Target, a K Homology domain-containing protein from Aegilops tauschii subsp. strangulata: VETVQPGTPVRSPANNDAQESHTIGVADEHIGAVVGRAGRNITEIIQQASGTRIKISDRGDFIPGTSDRKVTITGTSEAIQAAEAMIMQRVTASQER

Starting design, a 93-residue minibinder: SAAYEELDKAVAAMLAEELKKIMRGEPTLKRFIKVKNRVGEEYVERSLRLGQKDEDAISEKAFSYFLDVLDAFQAGDEKKVAELIDYILVKAQ

Computed backbone of the complex, before any changes:
């Protein structure tokens, strides 16, 4: 049995509780579609990708060399993938208009 | 326009007041989102009565403050949550 107790983060064997951060770029013109009317779309994403934290950079705070806003998703790997997929679905729908 | 600015202030004050009520009780992610949804619906309804046609910029601005509150709450930083709610209230005045 492990003698080491809580406080040994490098030892998370299944990576189920590990928190990661992943940043994607979203063109500034499509951020409105990701956020949605009164934030409805993005909060639905947060609720469905349980355990994620999502931050969006301010206007003018772009990935260098682009007009892409930084969207940072923090959570487990599985939750990040789900949130990213839902975000990109909204971006793709906005692009097809 | 001055009418849209007054609406923004009223909505921010409503949001801050409701978030304070949540912090006095048992704050949960669901309760924060429920308040945001209720306040957001009021904002949309009032904006439509004023003739608003571009919701993206206003929705993004209002939501960015709320996202910061959620981030701080999910990180367990209740002092930061209180500071952010007070900031929203100051902006409403």

The target site combines a basic loop and its flanks (Arg37 to Arg40), a helical face bearing Ile42, Thr43, Ile46 and Gln47, and a strand around Arg53 and Ile54, with Arg59 and Arg69 nearby. The binder meets it with its second and third helices. All structures and outcomes here are computed, and none has been tested experimentally.

The first mutant, with proline in place of Gly40 and leucine in place of Glu60, ranks far worse than the starting design. No reliable binding mode emerges. Proline may distort helix 2 beside target Ala38, while leucine cannot keep the salt bridges from Glu60 to target Arg59 and Arg69.

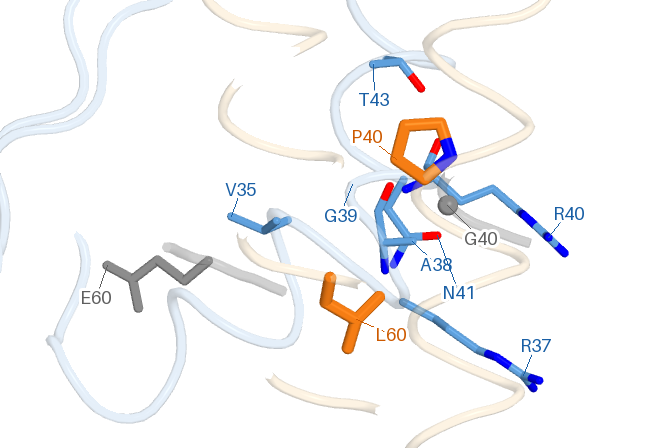
Pro40 and Leu60 on the earlier pose near target Arg37 to Arg40, with old side chains gray, new ones orange and target residues blue. The close-ups each come from a single predicted structure, whose polar contacts are dashed; some don't hold up in repeat predictions, and the text doesn't count them.

Leucine in place of Lys36, on helix 2, ranks better and becomes the running best. The lysine hydrogen-bonds to target Thr43 and the backbone of Ala38 and Gly39, whereas leucine makes no lasting contact. Binder Asn37 now hydrogen-bonds to Thr43 instead. Removing a positive charge near the basic loop may outweigh the lost bonds.

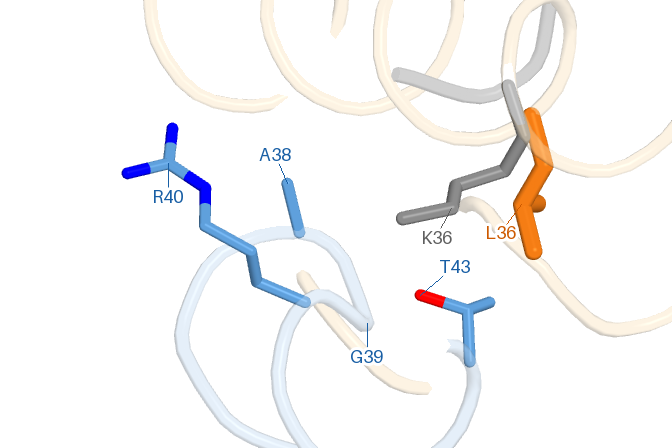
Leucine in place of Lys36, with target Ala38, Gly39, Arg40 and Thr43.

With alanine in place of Ser47 and tyrosine in place of Leu67, predicted affinity rises, and both are carried forward. Neither residue at position 47 engages the target. On helix 3, Leu67 has no stable contact in the preceding design, but the longer tyrosine reaches target Ile54 and Lys55. That reach may help, as may alanine's preference for helices.

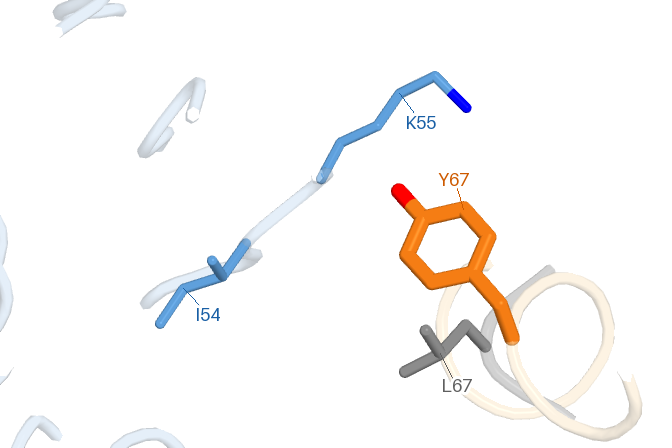
Tyrosine in place of Leu67, with target Ile54 and Lys55.

Isoleucine in place of Glu41 with arginine in place of Glu55 is predicted to be very harmful. The complex has no dependable pose. Both glutamates pair with target Arg37, and Glu41 also with Arg40, so removing both acids and adding a positive charge probably sets the binder against this loop.

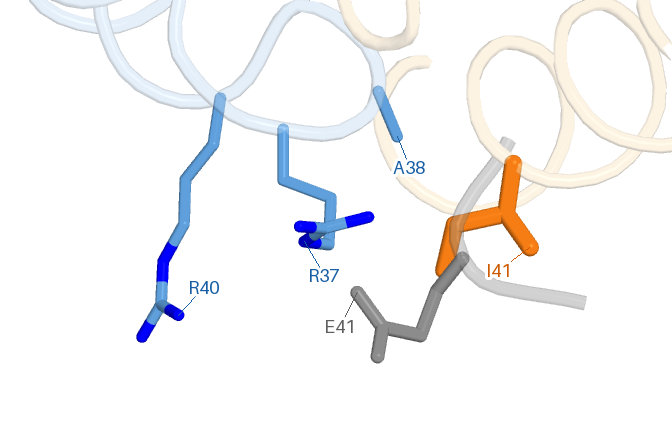
Isoleucine in place of Glu41, with target Arg37, Ala38 and Arg40.

A mutant with tyrosine in place of Glu55 and phenylalanine in place of Glu60 is inferior by the score. Tyr55 still lies against target Arg37 and Phe60 finds Ile56, but the salt bridges to Arg37, Arg59 and Arg69 disappear and the binder shifts. Aromatic packing seems a poor exchange for charge pairing here.

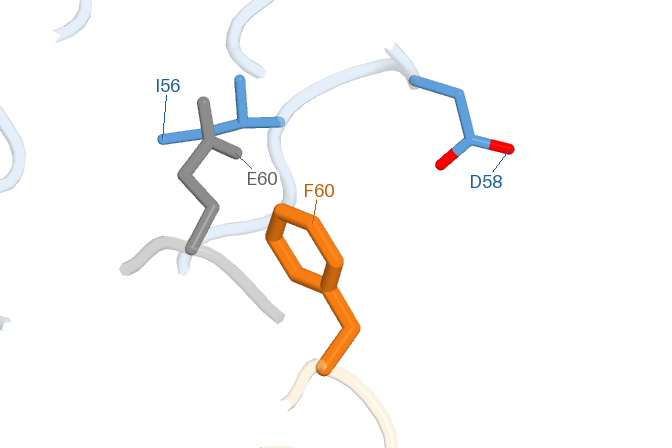
Phenylalanine in place of Glu60, with target Ile56 and Asp58 and the old binder overlaid on the new pose.

Glutamate in place of Lys79 leaves the ranking essentially unchanged and is not kept. This helix 4 position makes no persistent target contact with either charge.

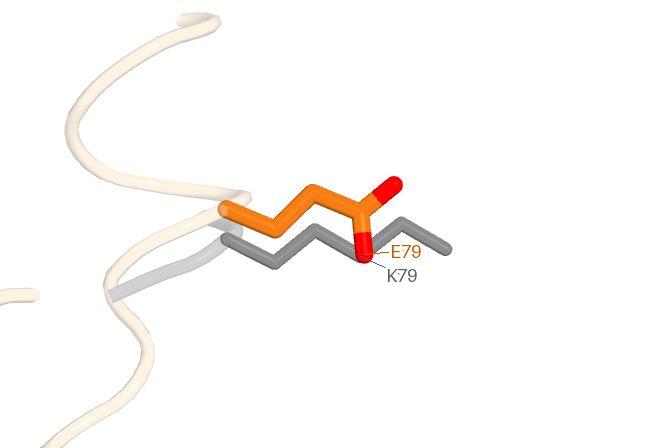
Glutamate in place of Lys79, with no target residue close enough to draw.

For lysine in place of Ala10, tryptophan in place of Leu36 and tyrosine in place of Glu42, the predicted effect is strongly positive, and all three enter the running best. Their own contacts hardly explain it: Lys10 and Tyr42 do not engage the target, and Trp36 only grazes Thr43. Elsewhere, binder Phe66 gains packing on target Ile46, while Tyr67 rests on Arg53 and hydrogen-bonds to the Ile54 backbone. The binder may sit better overall, but no single replacement can be credited.

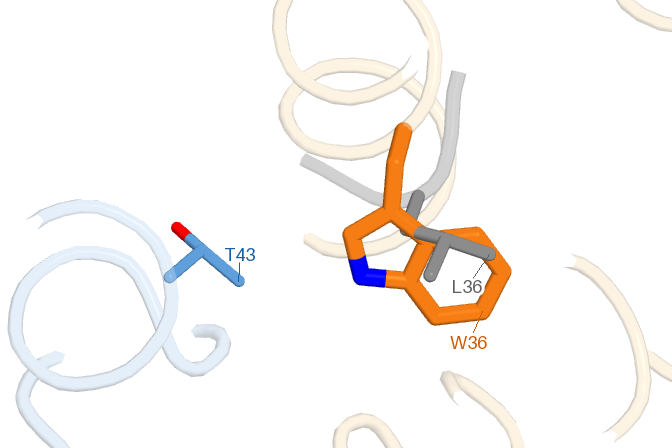
Tryptophan in place of Leu36, with target Thr43.

Asparagine in place of Glu55 together with leucine in place of Ser59 ranks worse. Asn55 gives up the salt bridge to target Arg37. Leu59 lies against Arg37 and Ala38 but lacks serine's hydrogen bond to the Ala38 backbone. Binder Glu60 also loses its pairing with target Arg59, so weaker charge complementarity is a plausible cause.

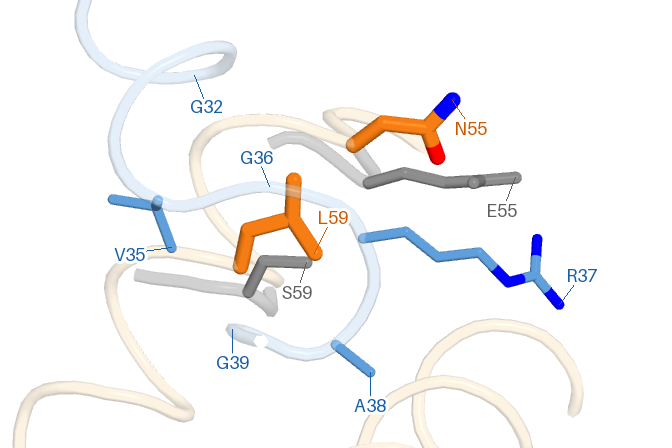
Leu59 and Asn55, with target Gly32 and Val35 to Gly39.

Predicted affinity falls sharply with phenylalanine in place of Leu29, glutamate in place of Asp54 and leucine in place of Phe66. No credible pose remains to inspect. In the running best, Leu29 skims target Ile46, Gln47 and Ser50, the loop residue Asp54 pairs with Arg59, and Phe66 covers Thr43 and Ile46. Each replacement preserves chemical character, which suggests that size or shape matters at one or more of these positions.

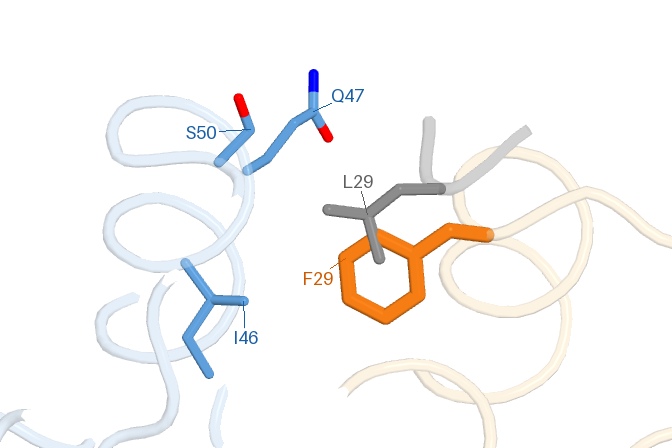
Phenylalanine in place of Leu29, overlaid on the earlier pose, with target Ile46, Gln47 and Ser50.

The mutant carrying glutamine in place of Glu41 and isoleucine in place of Phe63 ranks worse. Gln41 cannot form the salt bridges to target Arg37 and Arg40. Ile63 keeps contact with target Ile42 but trades Ile46 for Val35, and may fill this hydrophobic patch less well than a flat ring.

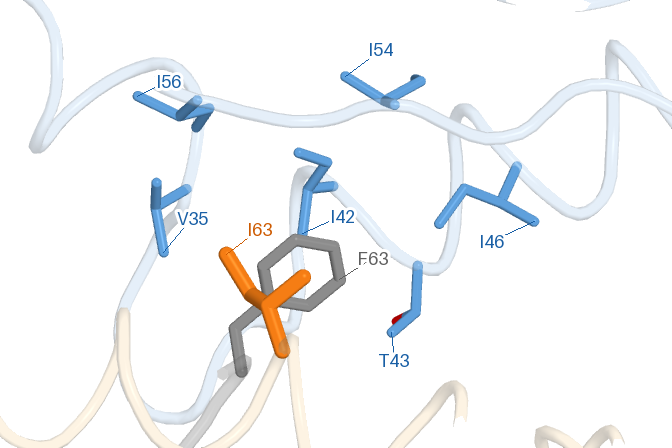
Isoleucine in place of Phe63, with target Val35, Ile42, Ile46 and their neighbors.

Lysine in place of Tyr67 with tryptophan in place of Asp71 is markedly inferior by the score. Lys67 loses the packing on target Arg53 and the hydrogen bond to Ile54. Trp71 spreads over Arg53, Ile54 and Lys55 but forfeits the salt bridge to Arg53. The binder thus becomes more positive opposite a basic strand, a likely mismatch.

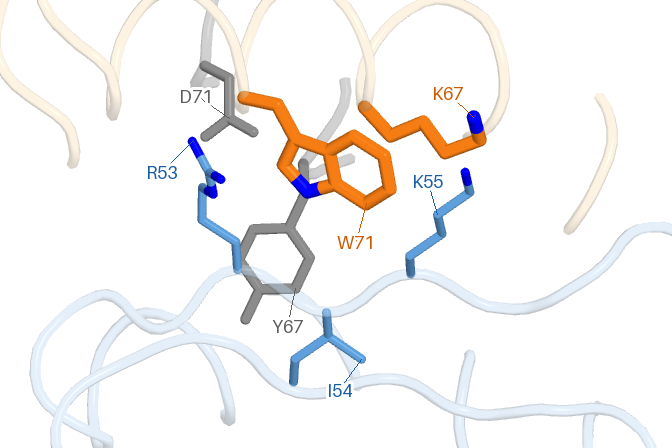
Trp71 and Lys67, with target Arg53, Ile54 and Lys55 and the old binder overlaid on the new pose.

Glutamine in place of Trp36 with leucine in place of Tyr67 is predicted to be harmless, though with no gain it is not adopted. Gln36 makes no lasting contact, and Leu67 still packs on target Arg53 without the hydrogen bond to Ile54. Neither aromatic residue appears indispensable in this background.

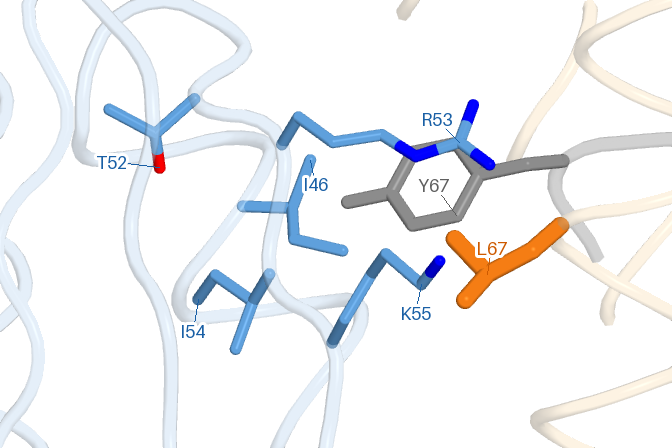
Leucine in place of Tyr67, with target Ile46 and Thr52 to Lys55.

Valine in place of Ala57, on its own, ranks far worse. Alanine on helix 3 sits against target Arg59, whereas valine only brushes Gly36, Ala38 and Gly39. Binder Asp54 loses its salt bridge to Arg59, and Lys30 and Ile33 leave target Gln47. The branched side chain probably crowds its surroundings or strains the helix, reseating the binder.

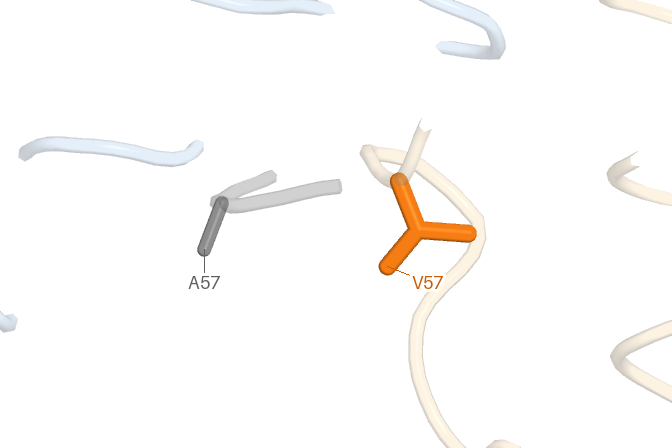
Valine in place of Ala57, with the old binder overlaid on the new pose and no target residue close enough to draw.

Histidine in place of Glu45, aspartate in place of Glu55 and leucine in place of Ala57 have a strongly negative predicted effect. His45 loses a marginal contact with target Arg37, while Asp55 keeps its salt bridge to that residue. Leu57, like valine, leaves target Arg59, and binder Glu60 ends up near the like-charged target Asp58. This again suggests that position 57 tolerates little bulk, although the replacements are not separated.

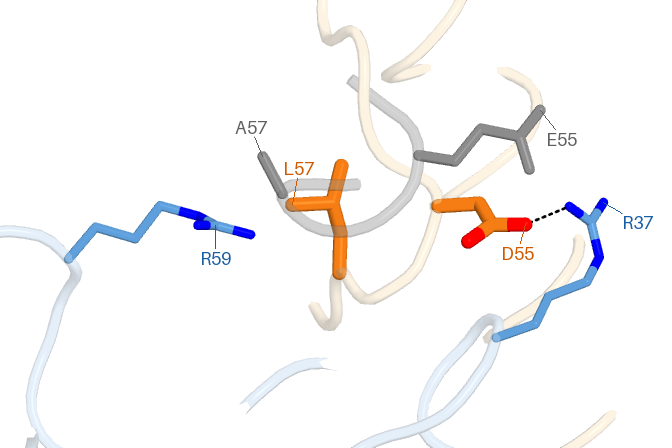
Asp55 and Leu57, with target Arg37 and Arg59.

With glutamine in place of Glu41 and alanine in place of Ser59, the prediction is about level, and the running best stands. Gln41 gives up its salt bridges, and Ala59 touches target Ala38 without a hydrogen bond, so these polar contacts appear dispensable. By inference, Ile63 is the likelier cause of the earlier decline with Gln41.

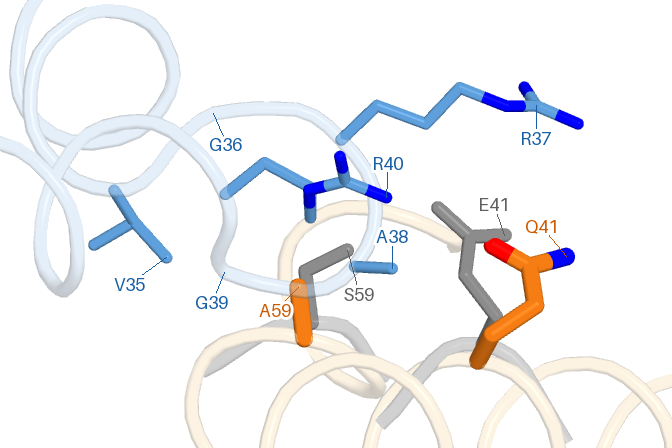
Ala59 and Gln41, with target Val35 to Arg40.

Methionine in place of Leu29, tyrosine in place of Gly40 and glutamine in place of Glu45 are together predicted to be harmful. Met29 and Gln45 lose their predecessors' faint contacts. Tyr40 adds packing on target Ala38, Gly39 and Thr43, but binder Lys30, Ile33 and Ser59 lose theirs on Gln47, Thr43 and Arg37, respectively. The ring may wedge the surfaces apart.

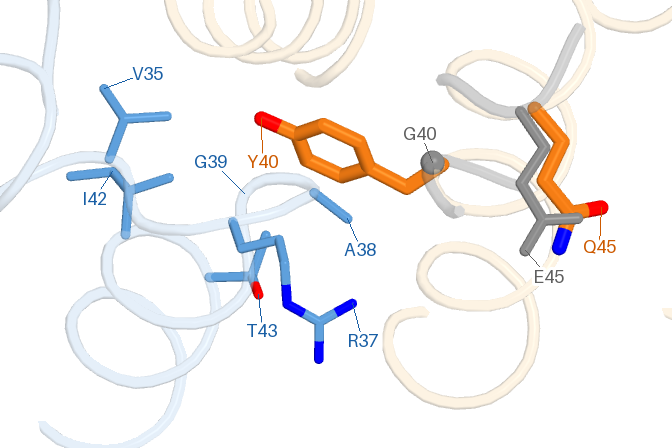
Tyr40 and Gln45, with target Val35, Arg37 to Gly39, Ile42 and Thr43.

The best design overall carries Lys10, Trp36, Tyr42, Ala47 and Tyr67. It ranks far better than the start, and its interface is predicted with confidence.

Final design: SAAYEELDKKVAAMLAEELKKIMRGEPTLKRFIKVWNRVGEYYVERALRLGQKDEDAISEKAFSYFYDVLDAFQAGDEKKVAELIDYILVKAQ

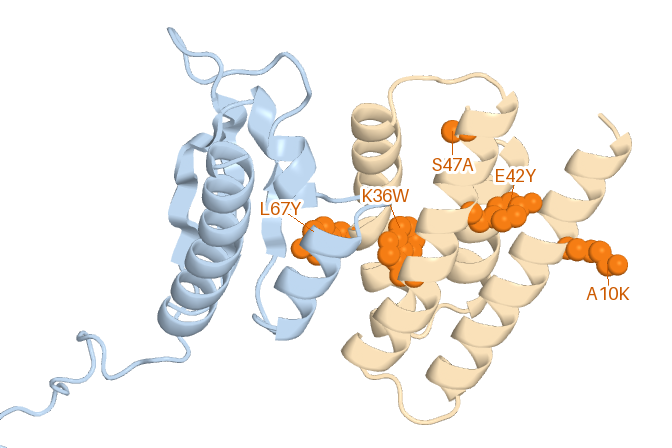
The final complex, with the target pale blue, the binder pale orange and side chains that differ from the start as orange spheres.

The predictions favor a binder with a hydrophobic center and an acidic rim. In the center, binder Phe63 and Phe66 cover target Ile42, Thr43 and Ile46, beside Ile33 and the hydrogen bond from Asn37 to Thr43. Around them, Glu55 faces target Arg37, Asp54 and Glu60 face Arg59, Glu60 also reaches Arg69, and Asp71 faces Arg53. Much of the support for these choices comes from combined replacements.

Position 57 is best kept as alanine, position 40 probably as glycine, and position 59 small. Position 36 does better uncharged than as lysine, position 67 accepts tyrosine or leucine, and position 41 tolerates glutamine. The predictions discourage bulk at position 57, positive charge opposite the target's arginines, and trading the acids at positions 55, 60 and 71 for hydrophobic side chains.